Scientist: The binder, an antibody Fv, covers an exposed strand and neighbouring loops of a Streptomyces TIGR03067 domain-containing protein.
Target: MSAVGMLAGAAAVAALMSAPAASASPGDDKPVSLLGTWTGERQVISSANGFFEGPVSLQVTEQQDRTFKGLTRYVTSGGVRVEKTVVGAFTPHRSVMAGSNDEGVYTFELVHRDVLEYCYTEHGGDASVTSCGKLVRNHR
Starting design: VH: EVQLVESGGGLVQPGGSLRLSCAASGFTISTYQMTWVRQAPGKGLEWVSVILVSGTTYYADSVKGRFTISRHNSKNTLFLQMNSLRAEDTAVYYCARFRTKTSGYVWGQGTTVTVSS VL: DIQMTQSPSSLSASVGDRVTITCRASQSIRTPLNWYQQKPGKAPKLLIFANDRLDTGAPSRFSGSGSGTDFTLTISSLQPEDFATYYCQQYNDFPILTFGQGTKLEIK

A model of the two together, with the target as the first chain:
């Protein structure tokens, strides 16, 4: 028996095609926990300081459903240690997240339960900066 | 547009206390590393204390145990509590915000502390 | 601890002169060296960061150079508004800041 075309108005499931219930619910349970400390190396390009690399960490200190906050820590091209706040949120159905601080924006991707990739872009102020890195979560 | 305005300086006797304030505008104080630097009359600049974004604090040896740096985020204000003041603490005290990309500071105009009998 | 020693402690110069001020670290430093200008009764103002980079708004007649232990600030053609005290500053043991003792530049 074909279920073709029965989705009109009811948006029931299979109007245009085959088996199951009207709309499947998306898998939208709780997002994975990001809590903890994620460490790695970043590659950086800065309009003021040129190309360089250095250590970076993200400490996620709080998470409520799809939203989280924490601190990034990194080393400048001159070796100075810095801390900055970050806030972020998951996209509803993917392992991609957005984040920000008062100077720039992040994209994150959870590529494994303990491996996070990110890019950060900052414009204005003293310089334009883009950096990306791969972070691994330290359990304990 | 970034402004730092220090206040609370004045004349105090040795052994006394003062609390300095630094009102910040044009940025959110809790998202930056904040520092106190002082300058005695006719002398150079001397670092006093820093508070990191995490809230971790550090002090120069000359003031450790006597001075406390803190911030009140809802007031957007940095503080320096100075206890057990000595004559050598006489200085202009500057509040400063760290600039990550230059590793330098944006400075306030300072407030004067005079410790004498 | 690393001490920063500036030379000279003071100097007199005329408008139009080329002026060089030096800053020497007691040990090689790996962190950036900054230069500040301070006029009487005013807060310090950043001129040069990362050894040789001009801060936004600083006049192009200022330049910095050096690495390791020896650093210089040069003013190519001195102007009346350049009479001030100049400080070098570094972070070799972050978060501790170390300043040079200052160089006072006076009009001849």
């Amino acid at each position: 028996m074909s279920a073709v075309g029965m989705l009109a108005g009811a948006a029931a499931v299979a109007a245009l095609m085959s088996a199951p219930a009207a709309s499947a619910s998306p898998g939208d349970d709780k997002p994975v926990s990001l809590l903890g400390t994620w460490t790695g190396e970043r590659q950086v390009i800065s309009s003021a300081n040129g190309f360089f690399e250095g250590p970076v960490s993200l400490q996620v200190t709080e998470q409520q459903d799809r939203t989280f906050k924490g601190l990034t820590r990194y080393v400048t091209s001159g070796g100075v240690r810095v801390e900055k706040t970050v806030v972020g949120a998951f996209t509803p159905h993917r392992s991609v997240m957005a984040g920000s601080n008062d100077e720039g924006v992040y994209t994150f991707e959870l590529v494994h339960r303990d491996v996070l990739e990110y890019c950060y872009t900052e414009h204005g102020g003293d310089a334009s900066v883009t950096s990306c890195g791969k972070l691994v979560r330290n359990h304990r | 547009e970034v402004q730092l305005v220090e206040s609370g300086g004045g004349l105090v006797q040795p052994g006394g206390s003062l609390r300095l304030s630094c009102a910040a505008s044009g940025f959110t104080i809790s998202t930056y590393q904040m520092t106190w630097v002082r300058q005695a009359p006719g002398k150079g600049l001397e670092w006093v204390s820093v508070i990191l974004v995490s809230g971790t604090t550090y002090y120069a040896d000359s003031v450790k145990g006597r001075f406390t740096i803190s911030r009140h985020n809802s007031k957007n204000t940095l503080f320096l509590q100075m206890n057990s003041l000595r004559a050598e603490d006489t200085a202009v005290y500057y509040c400063a915000r760290f600039r990550t990309k230059t590793s330098g500071y944006v400075w306030g105009q300072g407030t004067t502390v005079t410790v004498s009998s | 601890d690393i001490q920063m020693t500036q030379s000279p402690s003071s100097l007199s110069a005329s408008v139009g002169d080329r002026v060089t001020i030096t800053c020497r670290a007691s040990q090689s430093i790996r962190t950036p060296l900054n230069w500040y200008q301070q006029k009487p009764g005013k807060a310090p103002k950043l001129l040069i960061f990362a050894n040789d980079r001009l801060d936004t708004g600083a006049p192009s007649r200022f330049s910095g150079s050096g690495s390791g232990t020896d650093f210089t600030l040069t003013i190519s053609s001195l102007q009346p508004e350049d009479f001030a005290t100049y400080y070098c500053q570094q972070y070799n043991d972050f978060p501790i800041l170390t300043f040079g003792q200052g160089t006072k530049l006076e009009i001849k």

Colleague: All structures and outcomes here are computed, not measured. Numbering runs sequentially along each chain. Binder residues carry HC (heavy chain) or LC (light chain); the rest are the target's.

Scientist: HC Thr31 hydrogen-bonds to Asp102, and LC Arg53 to Ala48's backbone. What does HC p.Thr31Ser + LC p.Arg53Leu do to predicted affinity?

Colleague: Lowers it sharply, leaving no reliable pose. Leucine lacks arginine's charge and hydrogen-bond donors, which may matter, but the mutations can't be separated.

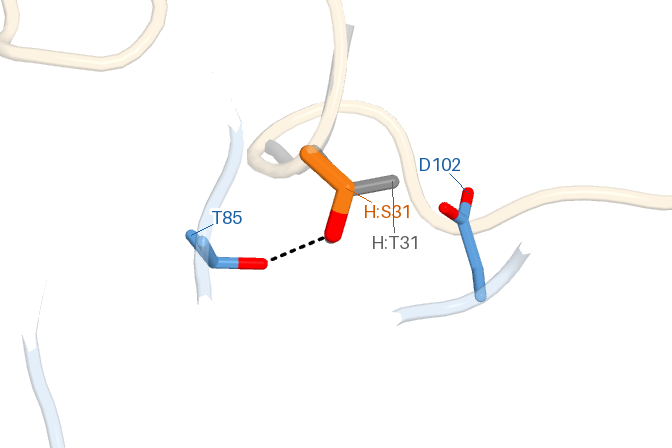
HC p.Thr31Ser near Thr85 and Asp102, with the old side chain gray, the new orange and target residues blue. Here and below, any dashes link polar atoms that lie close in one sampled model; some don't hold up in repeat predictions, and the text doesn't count them.

Scientist: HC Val53 touches Leu71 and Glu83; HC Lys101 salt-bridges Glu122. Judge HC p.Val53Pro + HC p.Lys101His: does predicted binding drop?

Colleague: No, it climbs, making this the best design so far. Proline keeps the Glu83 contact and may stiffen CDR-H2. Histidine hydrogen-bonds to Glu122 and still rests against Asp126 and Ala127, so the salt bridge seems dispensable.

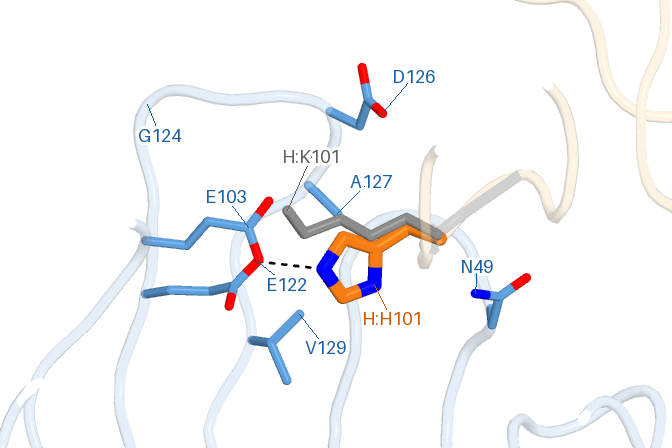
HC p.Lys101His among Asn49, Glu122, Asp126 and Ala127.

Scientist: HC Thr28's backbone bonds to Asp102; HC Tyr32 touches Asp102 and hydrogen-bonds to Glu103. Assume HC p.Thr28Ser + HC p.Tyr32Phe. Is binding predicted to drop?

Colleague: No, it stays about level, and neither is kept. Serine preserves the backbone bond and phenylalanine still meets Glu103, suggesting the hydroxyl adds little here.

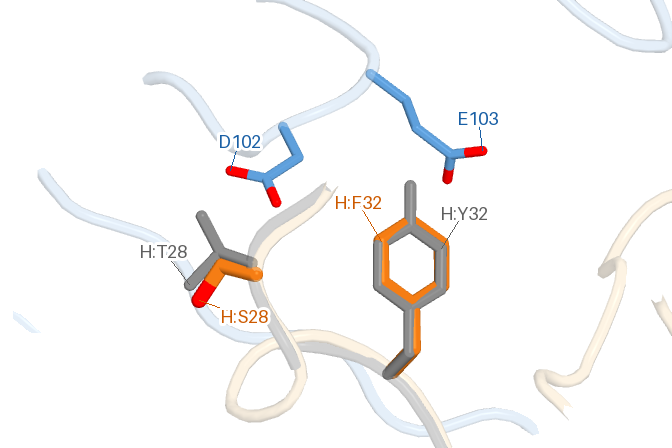
HC p.Thr28Ser + HC p.Tyr32Phe beside Asp102 and Glu103.

Scientist: HC His101 bonds to Glu122, LC Pro32 contacts Gly78 and Val80, and LC Phe94 lies against Arg81. Summarise HC p.His101Arg + LC p.Pro32Arg + LC p.Phe94Glu.

Colleague: Greatly reduced predicted binding, without a dependable pose. Two new charges near hydrophobic Val80 may be costly, though no single mutation can be blamed.

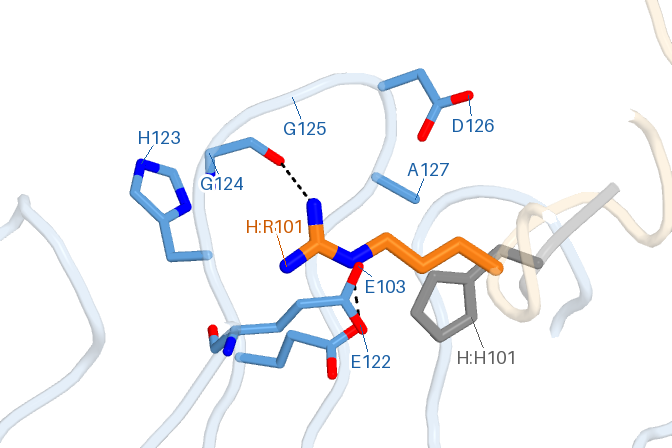
HC p.His101Arg near Glu103, Glu122 and Asp126.

Scientist: HC Pro53 touches Glu83, and LC Thr31 grazes Gly78. Does HC p.Pro53Val + LC p.Thr31Pro reduce the modelled hold?

Colleague: No, it's essentially unaffected, so neither stays. Valine also touches Glu83, and the new proline only brushes Gly78 and Gly79. That hints that HC His101 drove the earlier gain, though the LC mutation clouds the comparison.

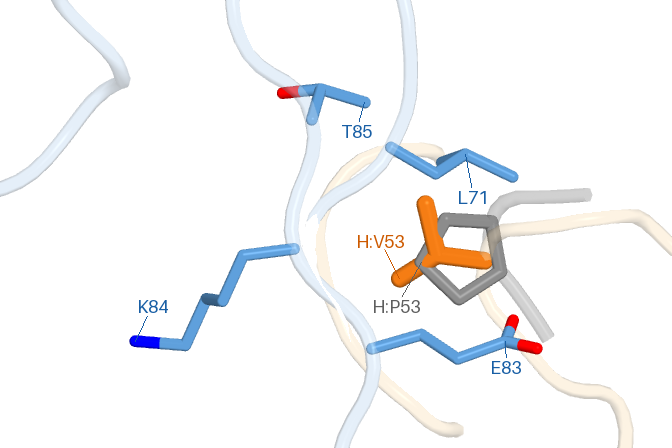
HC p.Pro53Val near Leu71, Glu83, Lys84 and Thr85.

Scientist: HC Thr28 meets Asp102, LC Arg53 meets Ala48 and Asn49, and LC Phe94 meets Arg81. With HC p.Thr28Leu + LC p.Arg53Trp + LC p.Phe94Tyr, is the complex more or less stable?

Colleague: Far less stable in the prediction, with no credible pose. All three add bulk, and LC position 53 again loses its charge; either could be responsible.

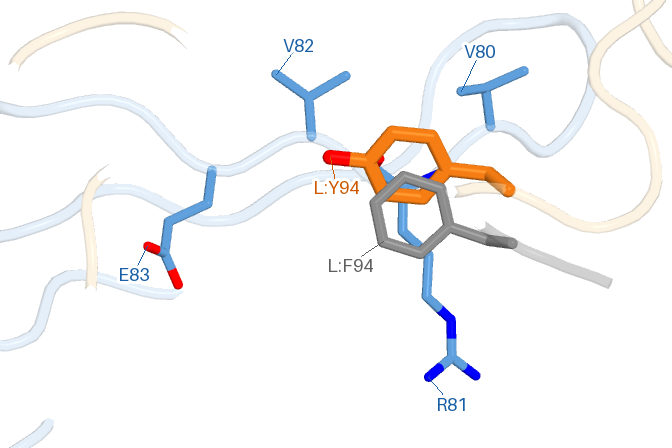
LC p.Phe94Tyr beside Val80, Arg81, Val82 and Glu83.

Scientist: HC Gln33 bonds to Glu83's backbone, and LC Arg53 to Ala48's. Tell me what HC p.Gln33Glu + LC p.Arg53Gln does to predicted affinity.

Colleague: Lowers it greatly; no pose is convincing. Glutamate beside Glu83 invites repulsion, and removing arginine makes the binder more negative still, plausibly unwelcome on this acidic surface.

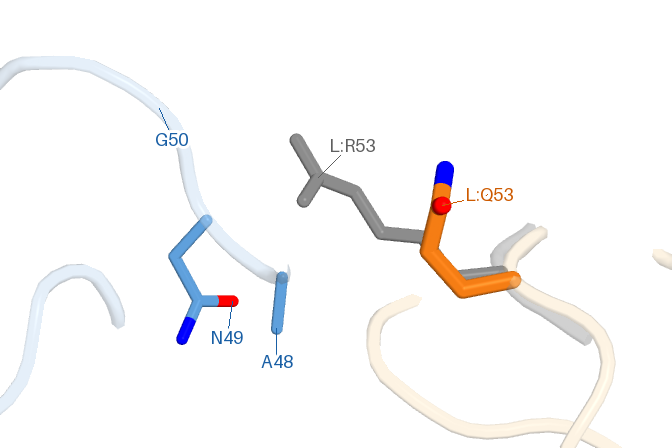
LC p.Arg53Gln, overlaid on the earlier design's pose, near Ala48, Asn49 and Gly50.

Scientist: HC Phe27 skims Asp102, HC Phe98 covers Val80 and Val82, and HC Arg99 pairs with Asp126. Judge HC p.Phe27Leu + HC p.Phe98Tyr + HC p.Arg99Gly: does predicted binding drop?

Colleague: Yes, steeply, and the placement becomes uncertain. Glycine cannot form the salt bridge and may loosen CDR-H3, although the other mutations could contribute.

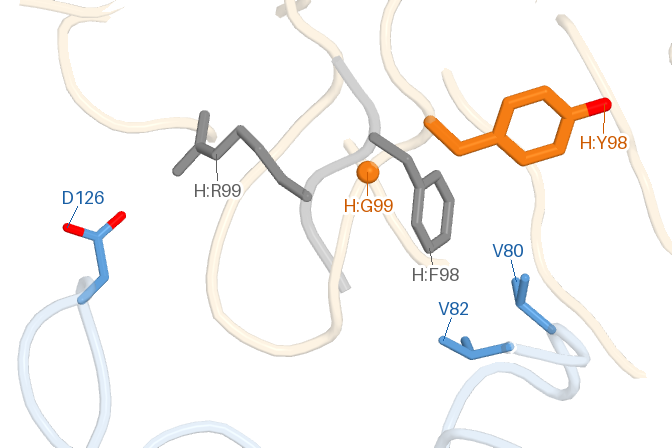
HC p.Phe98Tyr + HC p.Arg99Gly near Val80, Val82 and Asp126.

Scientist: HC Thr31 contacts Thr85 and Asp102, HC Ser103 grazes Thr76 and Val80, and LC Arg53 holds Ala48's backbone. Assume HC p.Thr31Asp + HC p.Ser103Arg + LC p.Arg53Lys. Is binding predicted to drop?

Colleague: No, it's predicted to rise, and all three carry forward. Aspartate hydrogen-bonds to Thr85, despite like-charged Asp102 nearby. Arginine reaches Asn49, Thr76 and Ser77's backbone, and these added bonds may explain the gain. Lysine scarcely touches the target, so charge may matter more there than the Ala48 bond.

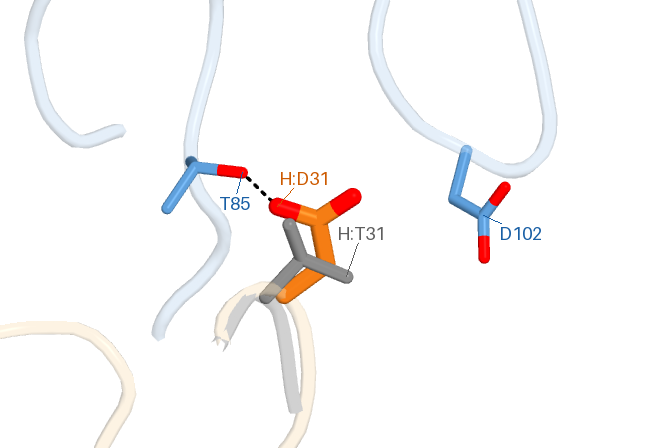
HC p.Thr31Asp beside Thr85 and Asp102.

Scientist: HC Tyr32 now bonds to Asp102 and touches Glu103; HC Phe98 rests on Val82. Summarise HC p.Tyr32Leu + HC p.Phe98Asp.

Colleague: Much weaker predicted binding, with no trustworthy pose. Both rings disappear, and a charge against valine is probably unfavorable.

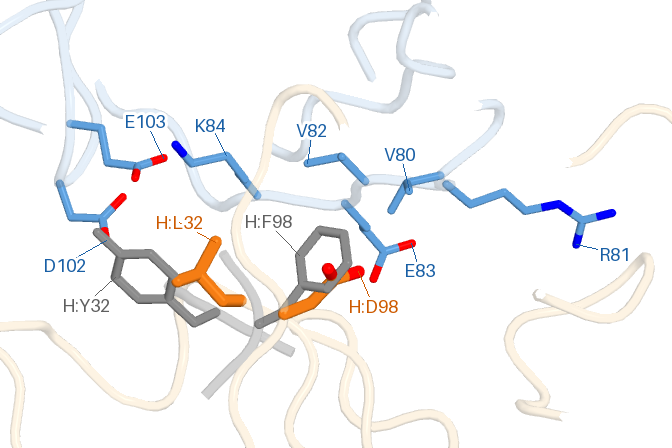
HC p.Tyr32Leu + HC p.Phe98Asp near Val82, Asp102 and Glu103.

Scientist: HC Leu52 leans on Glu83, which HC Ser54 hydrogen-bonds through both backbone and side chain. Does HC p.Leu52Trp + HC p.Ser54Pro reduce the modelled hold?

Colleague: Yes, severely, and no clear pose emerges. Proline has neither a hydroxyl nor a backbone NH to offer Glu83, and tryptophan may crowd the site.

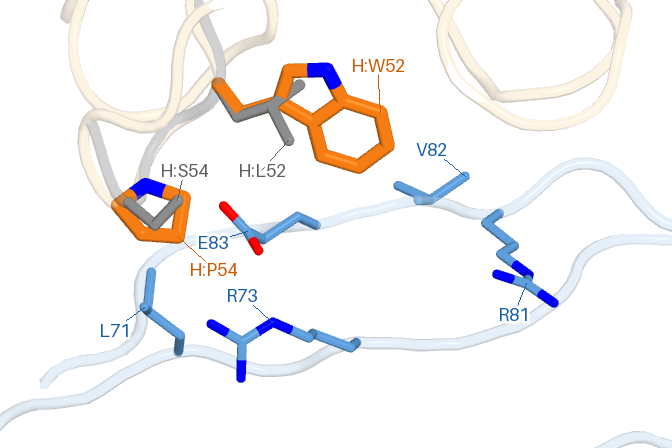
HC p.Leu52Trp + HC p.Ser54Pro, overlaid on the earlier design's pose, near Leu71, Arg73 and Glu83.

Scientist: HC Gln33 now only brushes Arg81, Val82 and Glu83; LC Pro32 sits against Gly78 and Val80. With HC p.Gln33Tyr + LC p.Pro32Asn, is the complex more or less stable?

Colleague: More stable, by prediction, giving a new best design so far. Tyrosine lies against Glu83 and bonds to its backbone; asparagine bonds to Gly78's backbone. The pose shifts: HC Arg99 trades Asp126 for Glu103, and LC Arg30 also reaches Gly78. Satisfying exposed backbone groups probably helps.

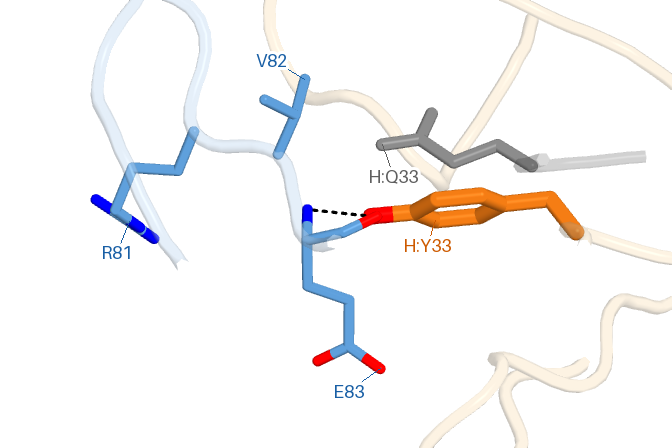
HC p.Gln33Tyr beside Arg81, Val82 and Glu83.

Scientist: HC Ser30 grazes Thr85, HC Pro53 touches Glu83, and HC Thr102 skims Asp126. What does HC p.Ser30Gln + HC p.Pro53Asp + HC p.Thr102Ala do to predicted affinity?

Colleague: Lowers it substantially. Aspartate gains a salt bridge to Lys84 and bonds to Thr85, while glutamine and alanine make no lasting contact. But HC Asp31 loses Thr85, and HC Tyr32 loses its Asp102 bond. The new contacts may displace more useful ones.

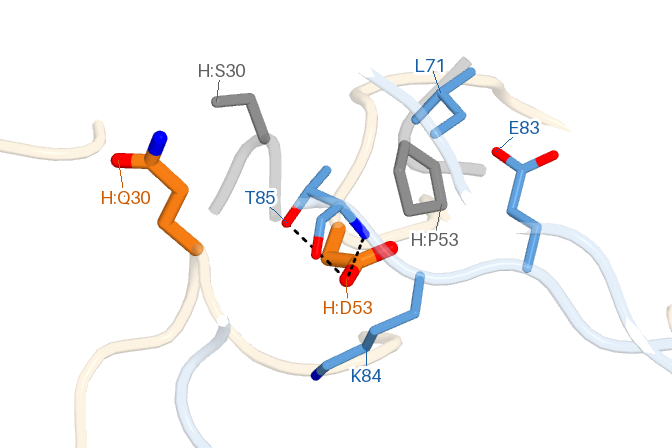
HC p.Ser30Gln + HC p.Pro53Asp near Glu83, Lys84 and Thr85.

Scientist: HC Gly104 has no lasting contact; LC Phe94 covers Val80 and Val82. Judge HC p.Gly104Leu + LC p.Phe94Met: does predicted binding drop?

Colleague: No, it holds roughly steady, and neither is kept. Leucine stays off the target, and HC Arg99 returns to Asp126. Methionine retains Val80, so another hydrophobic side chain apparently serves.

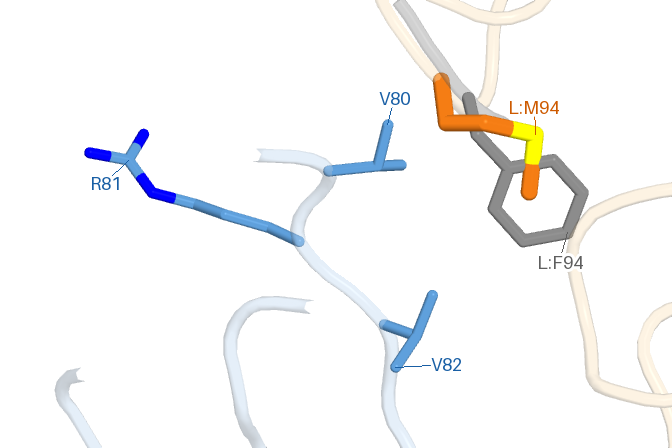
LC p.Phe94Met beside Val80, Arg81 and Val82.

Scientist: Which design is best overall?

Colleague: The mutant combining HC p.Thr31Asp + HC p.Gln33Tyr + HC p.Val53Pro + HC p.Lys101His + HC p.Ser103Arg + LC p.Pro32Asn + LC p.Arg53Lys. Its predicted binding far exceeds the starting design's, with a confidently modelled interface.
Final design: VH: EVQLVESGGGLVQPGGSLRLSCAASGFTISDYYMTWVRQAPGKGLEWVSVILPSGTTYYADSVKGRFTISRHNSKNTLFLQMNSLRAEDTAVYYCARFRTHTRGYVWGQGTTVTVSS VL: DIQMTQSPSSLSASVGDRVTITCRASQSIRTNLNWYQQKPGKAPKLLIFANDKLDTGAPSRFSGSGSGTDFTLTISSLQPEDFATYYCQQYNDFPILTFGQGTKLEIK

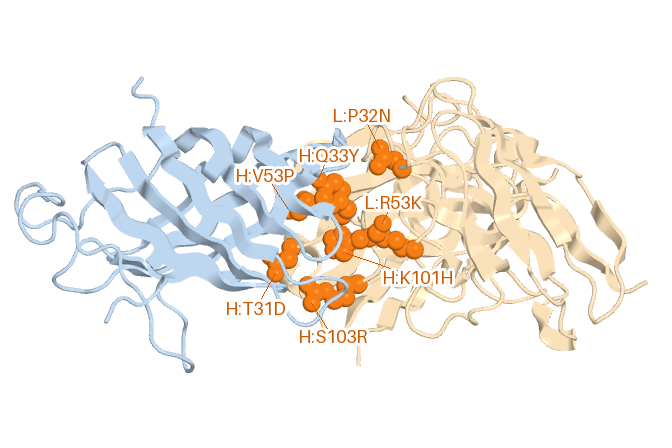
The final complex, target pale blue and binder pale orange, with side chains differing from the start as orange spheres.

Scientist: What does this target want from a binder?

Colleague: The predictions favor surrounding Glu83 with HC Tyr33, Leu52 and Pro53, plus HC Ser54 as a hydrogen-bond donor. Val80 and Val82 suit nonpolar cover from LC Tyr91, LC Phe94 and HC Thr100. Gly78's backbone takes donors from LC Arg30 and Asn32, and Thr85 bonds to HC Asp31. Acidic Asp102 and Glu103 suit an aromatic at HC position 32 and arginine at HC position 99.

They disfavor removing LC position 53's positive charge, acids at HC positions 33, 53 or 98 or LC position 94, and proline at HC position 54. Mutations always came in groups, so each preference remains an inference.